Nanobody replacements at the surface of a WYL domain protein

The nanobody covers a surface where a helix lies beside a set of β-strands in its target, a WYL domain-containing protein from Eubacteriales. All structures here are predicted, and every binding outcome is computed from them rather than measured.

Target sequence: MISSEIIKVLSDAIKLRKSVVLKYDRPGDNAKGERIGYPHALYVHTSTNNILFDLFQIQGDSSKPLVAGGDWRQFDVKYVTSIWIKGDIFNVQNGYN

Starting nanobody: QVQLVETGGGLVQAGGSLRLSCAASGNISSIYNMGWFRQAPGKQRELVAAINRGGNTYYADSVKGRFTISRDNTKGSVYLQMNSLKPEDTAVYYCAASRSIAYLEEYDYWGRGTQVTVSS

Here is the predicted structure of the unmutated complex.
Amino acid sequence: MISSEIIKVLSDAIKLRKSVVLKYDRPGDNAKGERIGYPHALYVHTSTNNILFDLFQIQGDSSKPLVAGGDWRQFDVKYVTSIWIKGDIFNVQNGYN
Amino acid sequence: QVQLVETGGGLVQAGGSLRLSCAASGNISSIYNMGWFRQAPGKQRELVAAINRGGNTYYADSVKGRFTISRDNTKGSVYLQMNSLKPEDTAVYYCAASRSIAYLEEYDYWGRGTQVTVSS
Repeated sequence: MISSEIIKVLSDAIKLRKSVVLKYDRPGDNAKGERIGYPHALYVHTSTNNILFDLFQIQGDSSKPLVAGGDWRQFDVKYVTSIWIKGDIFNVQNGYN
Repeated sequence: QVQLVETGGGLVQAGGSLRLSCAASGNISSIYNMGWFRQAPGKQRELVAAINRGGNTYYADSVKGRFTISRDNTKGSVYLQMNSLKPEDTAVYYCAASRSIAYLEEYDYWGRGTQVTVSS
């Protein structure tokens, strides 16, 4: 998938409050499996102009073990290799701003 | 505006293989995603595998490592290679296509289905 497609999918999932499954392949990372979570925000990092997103990851592969119930992760769109909307509707996580 | 026709179903022994094919016709340039669903008697229809234009795939946990989805964008066709088949794989298999990018379970067009029966 190209970055413009990934951005559109993330934007739709955030607006509709739908869960996603994605693959993330950052150089040097060994966690290449699927990740499932609730995307909350998509934004441009002002110092790098990288496009980032915040995911509350509930399941799947991770370089750091997930705690029960899930953990926050920040991702760079350019390392996302695939993303799918799963269709589960979620509530915004407590304390997210 | 899109018609989907599945072929390749049949009866096979457990541990065997089948290859399903789905031919799309009509306005196939409008299709982003294609997928395979299955429905066993008395059960809900479930997603088996999906593939987008770029070849990115998704598999249900129950078929990972056994099934492979592939796509020929030139022909507008999608395939499902099913290996190490189990009696639990017995179902009607449906081809589906979507105009929407990346939605796993929302499809606009559906085939009539092909029966797959896996005997013990």

Numbering runs sequentially along each chain, without an antibody scheme. Initially, binder N33 in CDR1 and A50, N52 and Y58 in CDR2 surround target W84. In CDR3, A102 and L104 form backbone hydrogen bonds with target I85, while I101 reaches target M1 and E5. Binder K64 and E106 form salt bridges with target E34 and K18, respectively. Each round makes replacements in the parent, the best nanobody so far.

1. A50→V with L104→H sharply reduces predicted binding. In the parent, both residues rest against target W84, and L104 also meets target K86 and bonds to the I85 backbone. The variant cannot be placed reliably. Crowding by valine or the polarity of histidine could be responsible, and neither replacement is kept.

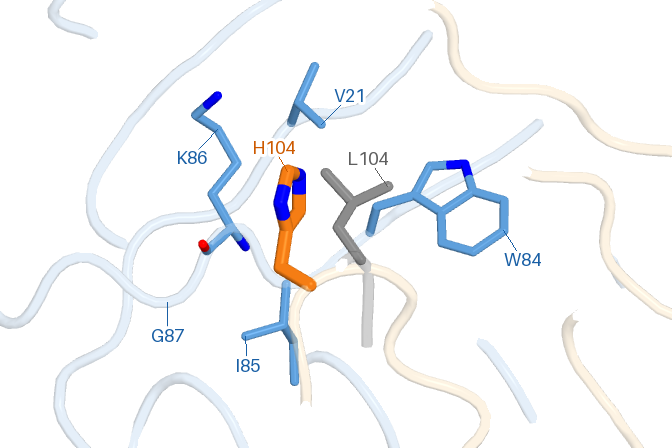
L104→H is overlaid on the parent's pose near target W84, I85 and K86, with the old side chain gray, the new one orange and target residues blue. In every panel, a dashed line is a polar contact in that particular model; the text counts only contacts that most of the models share.

2. A50→F is computed to be strongly unfavorable. Phenylalanine still touches target W84, and binder N56 gains a contact there, but binder N33 loses its own and E106 loses its salt bridge to target K18. The large ring probably shifts the fit around the tryptophan. Alanine stays.

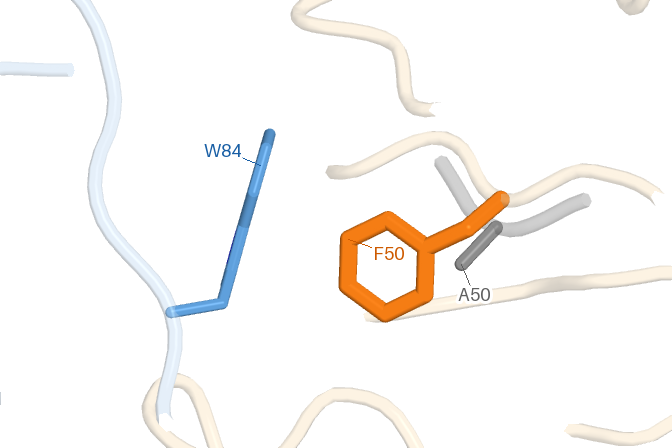
A50→F is shown beside target W84.

3. With Y58→R and Y103→L, computed binding goes far down. The parent's Y58 lies against target V21, E34 and W84, and its Y103 against target I85. Arginine could in principle pair with E34, but no dependable complex emerges. Either lost ring may matter, and the pair is discarded.

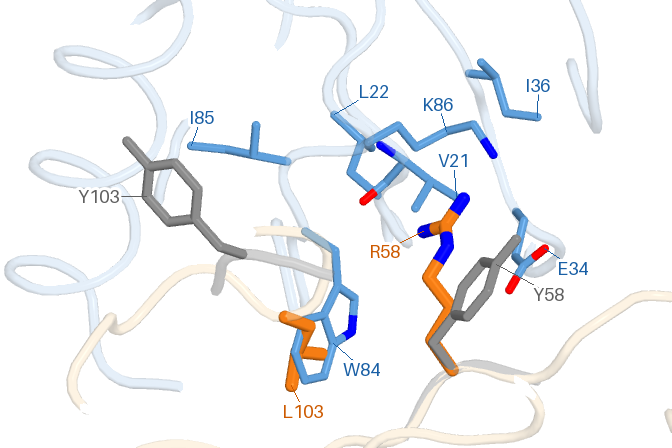
Y58→R and Y103→L are superimposed on the parent's pose near target V21, E34, W84 and I85.

4. N56→L with Y58→L is predicted to diminish binding greatly. Binder N56 had touched target S82 and hydrogen-bonded to the backbone of M1 and T81. Leucine side chains offer neither those bonds nor the flat face of Y58, though the uncertain pose leaves the cause open. The parent stands.

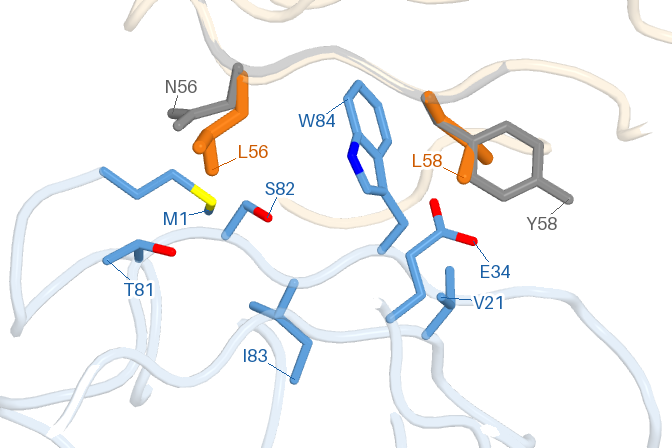
N56→L and Y58→L are laid onto the parent's pose near target M1, E34, T81, S82 and W84.

5. Y103→F improves predicted binding. The ring keeps its contact with target I85 and adds one with L16 on the target helix. Removing the hydroxyl plausibly suits these two nonpolar neighbors while preserving the aromatic shape. This variant becomes the parent.

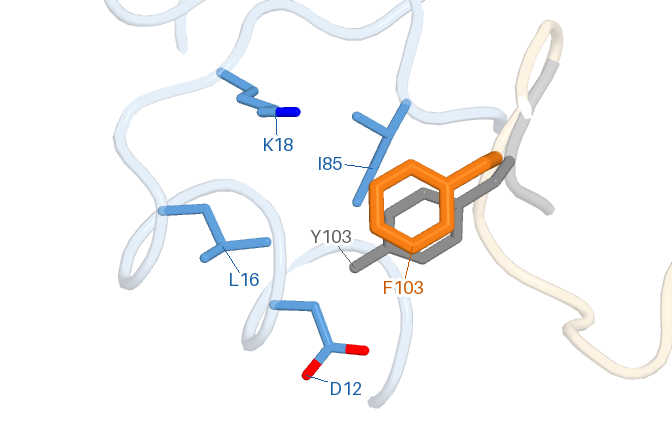
Y103→F appears among target D12, L16, K18 and I85.

6. For Y58→A, the predicted effect is strongly negative. In the current parent, tyrosine leans on target V21 and E34; with alanine, the nanobody has no reliable placement. This single replacement suggests that a methyl group is too small to cover that part of the target strands, and it is dropped.

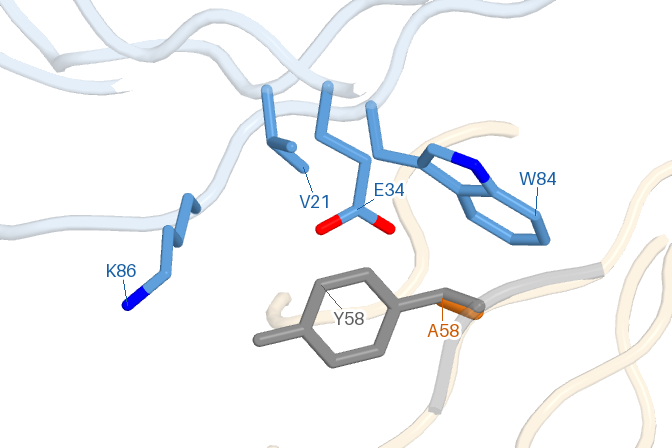
Y58→A is overlaid on the parent's pose beside target V21, E34, W84 and K86.

7. G54→Y and Y58→H together are predicted to boost binding. Glycine had no steady contact, whereas Y54 lies against target M1 and E5 and hydrogen-bonds to E5. Binder H58 trades target V21 for W84 and adds a hydrogen bond to its contact with E34. Meanwhile, binder N56 loses its bonds to the target backbone, and I101 leaves target E5. Both new rings offer a hydrogen-bond donor to a glutamate, which may outweigh those losses, but their contributions cannot be separated. Both are carried forward.

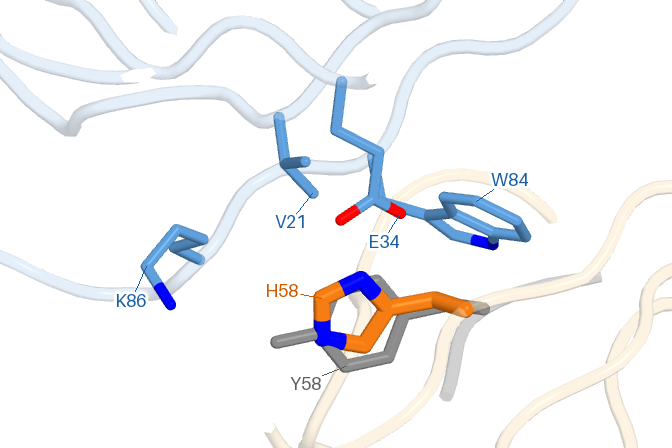
Y58→H is shown with target V21, E34, W84 and K86.

8. Combining Y54→N, H58→Y and A102→P sends computed binding steeply down. The replacements affect the parent's hydrogen-bond partners for target E5, E34 and I85, respectively, and no trustworthy pose results. Proline lacks an amide hydrogen and restricts the backbone, so it may upset pairing with I85, although the other replacements could also contribute. None is retained.

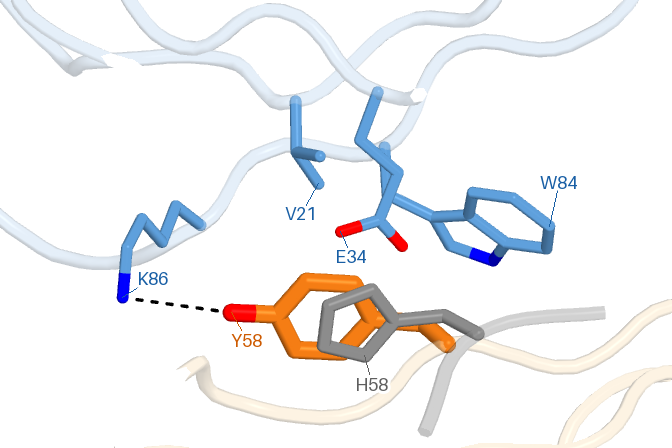
H58→Y is drawn near target V21, E34, W84 and K86.

9. Y32→H leaves predicted binding essentially unchanged. Either ring at this CDR1 position only grazes target E5, so there is apparently little to gain or lose in the exchange. The parent keeps tyrosine.

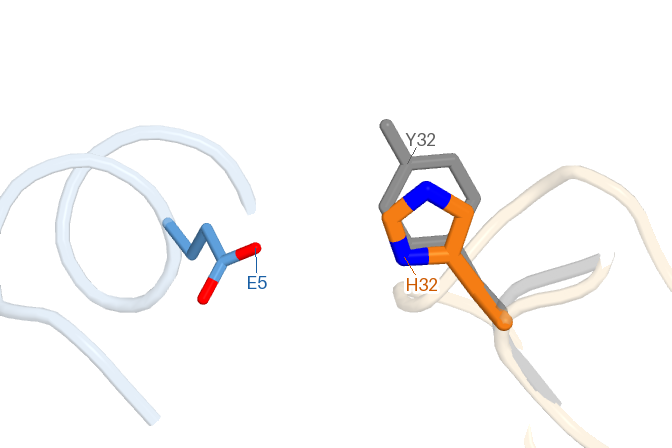
Y32→H appears beside target E5.

10. A102→I is computed to be highly unfavorable. Alanine pairs through its backbone with target I85, while the variant cannot be positioned with confidence. A branched side chain may fit poorly in this parent's loop, but the contacts do not establish why. The parent is retained.

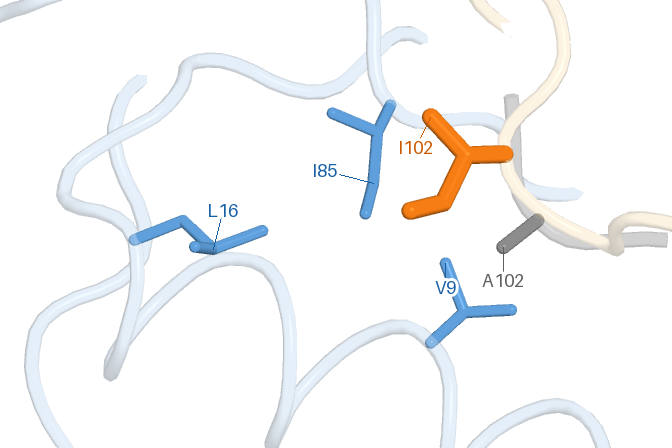
A102→I is superimposed on the parent's pose near target V9, L16 and I85.

11. N56→L reduces predicted binding. The position keeps its contact with target S82 but exchanges W84 for M1. Nearby, binder T57 loses a backbone hydrogen bond to target K23, and H58 no longer packs against target E34. The cost may therefore come from disturbing the adjoining stretch of CDR2. Asparagine stays.

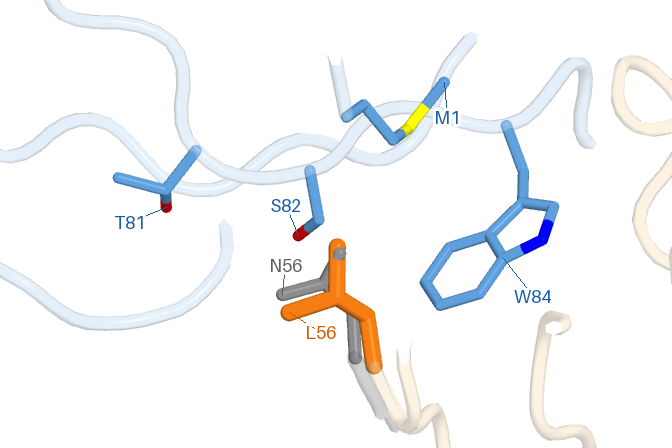
N56→L is shown among target M1, T81, S82 and W84.

12. With N33→E, the predicted effect is large and negative. Asparagine only brushes target W84, yet the variant has no dependable pose. So light a contact does not explain the loss, although a poorly solvated charge beside the tryptophan is one possibility. The replacement is discarded.

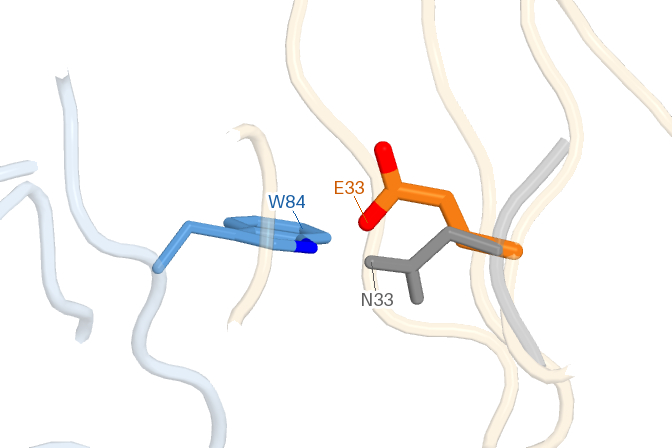
N33→E is laid onto the parent's pose beside target W84.

13. After I101→L, computed binding is about the same. Leucine preserves the contact with target M1 and also reaches E5. An added contact thus need not bring a gain, here with side chains of equal size and similar hydrophobicity. The parent does not change.

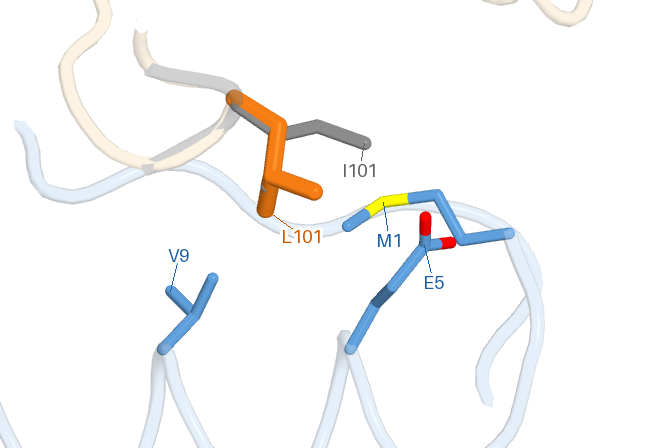
I101→L is drawn with target M1, E5 and V9.

14. With I101→F, A102→I and E105→D, computed binding goes up. Position 101 moves from target M1 onto E5, K8 and V9 along the helix. Binder I102 keeps the backbone bond to target I85 and adds packing against K8 and I85. Position 105 remains peripheral, skimming target G87 instead of K86, and binder E106 loses its salt bridge to target K18. Because A102→I alone is highly unfavorable in round 10, its effect appears to depend on its companions; perhaps F101 settles the loop so that isoleucine fits. All three enter the parent.

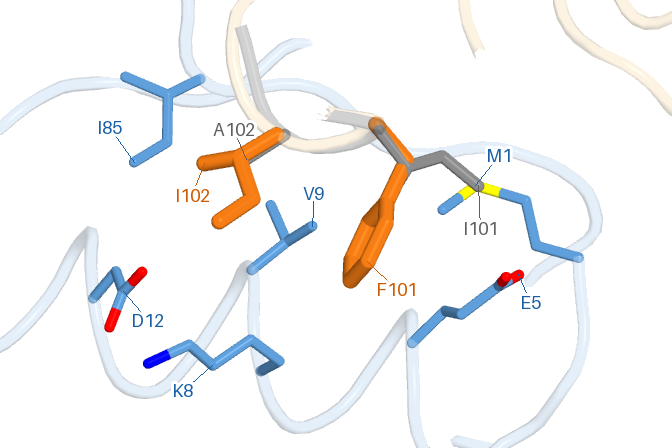
I101→F and A102→I appear with target M1, E5, K8, V9 and I85.

15. F103→L is predicted to diminish binding severely. Phenylalanine rests on target I85, whereas the leucine variant yields no reliable complex. Since both tyrosine and phenylalanine are accommodated here, the site seems to need the reach or flat face of a ring beyond simple hydrophobicity. Phenylalanine remains.

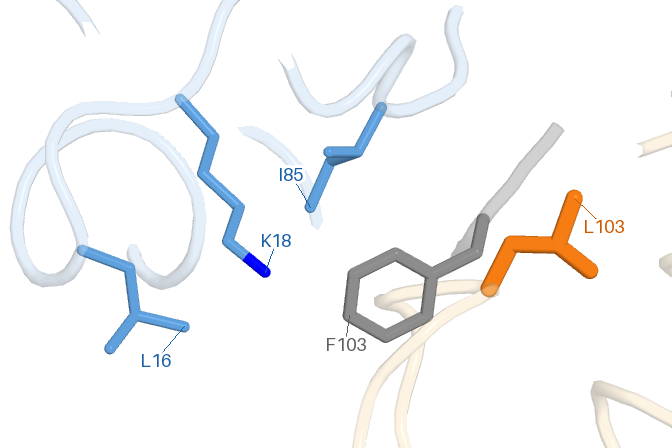
F103→L is shown near target L16, K18 and I85.

16. N52→M with I102→M greatly reduces predicted binding. In the parent, N52 contacts target W84, and I102 meets target K8 and I85. Long, flexible methionines may fit either site poorly, but the variant's placement is uncertain and neither replacement is isolated. Both are dropped.

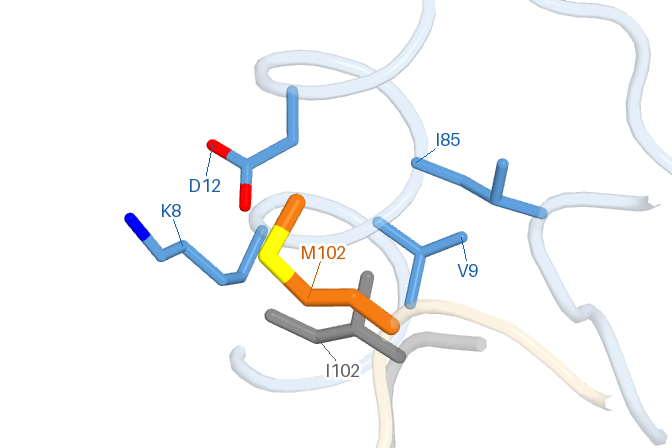
I102→M is overlaid on the parent's pose near target K8, V9, D12 and I85.

17. N56→P is computed to be unfavorable. Proline still touches target S82, and binder N33 even gains a hydrogen bond to target W84, so the contacts do not account for the decline. Proline may constrain CDR2 awkwardly. The parent keeps asparagine.

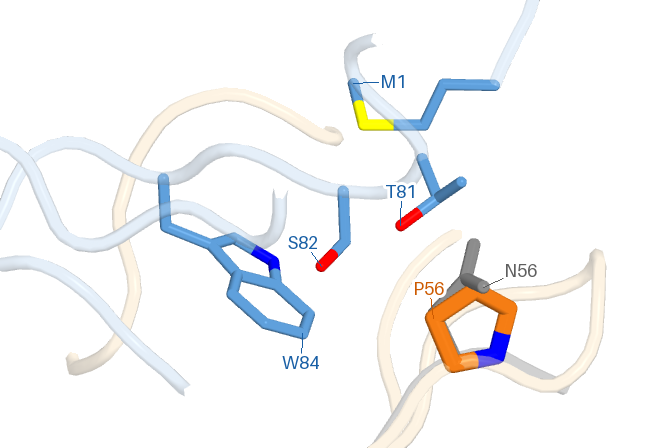
N56→P is drawn among target M1, T81, S82 and W84.

The best design comes from round 14 and carries G54→Y, Y58→H, I101→F, A102→I, Y103→F and E105→D. Its predicted binding is greatly improved over the start, and its interface is modelled with confidence.

Final nanobody: QVQLVETGGGLVQAGGSLRLSCAASGNISSIYNMGWFRQAPGKQRELVAAINRYGNTHYADSVKGRFTISRDNTKGSVYLQMNSLKPEDTAVYYCAASRSFIFLDEYDYWGRGTQVTVSS

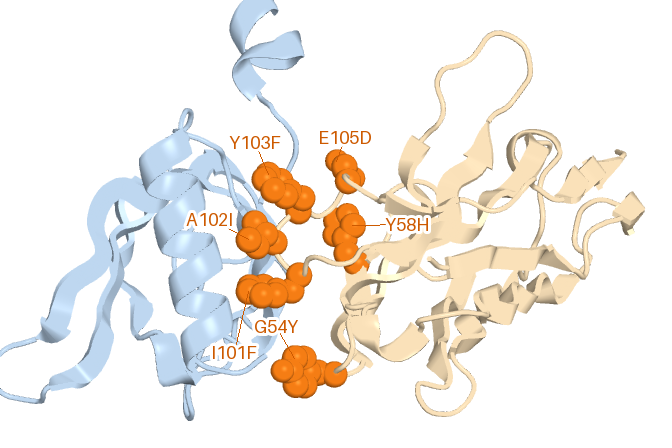
The whole final complex shows the target in pale blue and the binder in pale orange, with side chains that differ from the start as orange spheres.

The predictions favor a binder that surrounds target W84 and pairs with the backbone of target I85. Binder N52, H58 and L104 cover the tryptophan, while I102 and L104 supply the backbone bonds. The preferred CDR3 is hydrophobic here, with phenylalanine at 103 against target I85 and the combination of F101 and I102, introduced alongside D105, against the helix. The target's glutamates suit polar partners: binder Y54 bonds to target E5, and binder H58 and K64 engage target E34. Asparagine is favored at binder position 56, beside the T57 backbone that bonds to target K23.

The predictions disfavor a bulky ring at binder position 50, glutamate at 33, alanine at 58, leucine or proline at 56, and leucine at 103. They also disfavor isoleucine at 102 on its own, so it is best carried together with its accompanying replacements.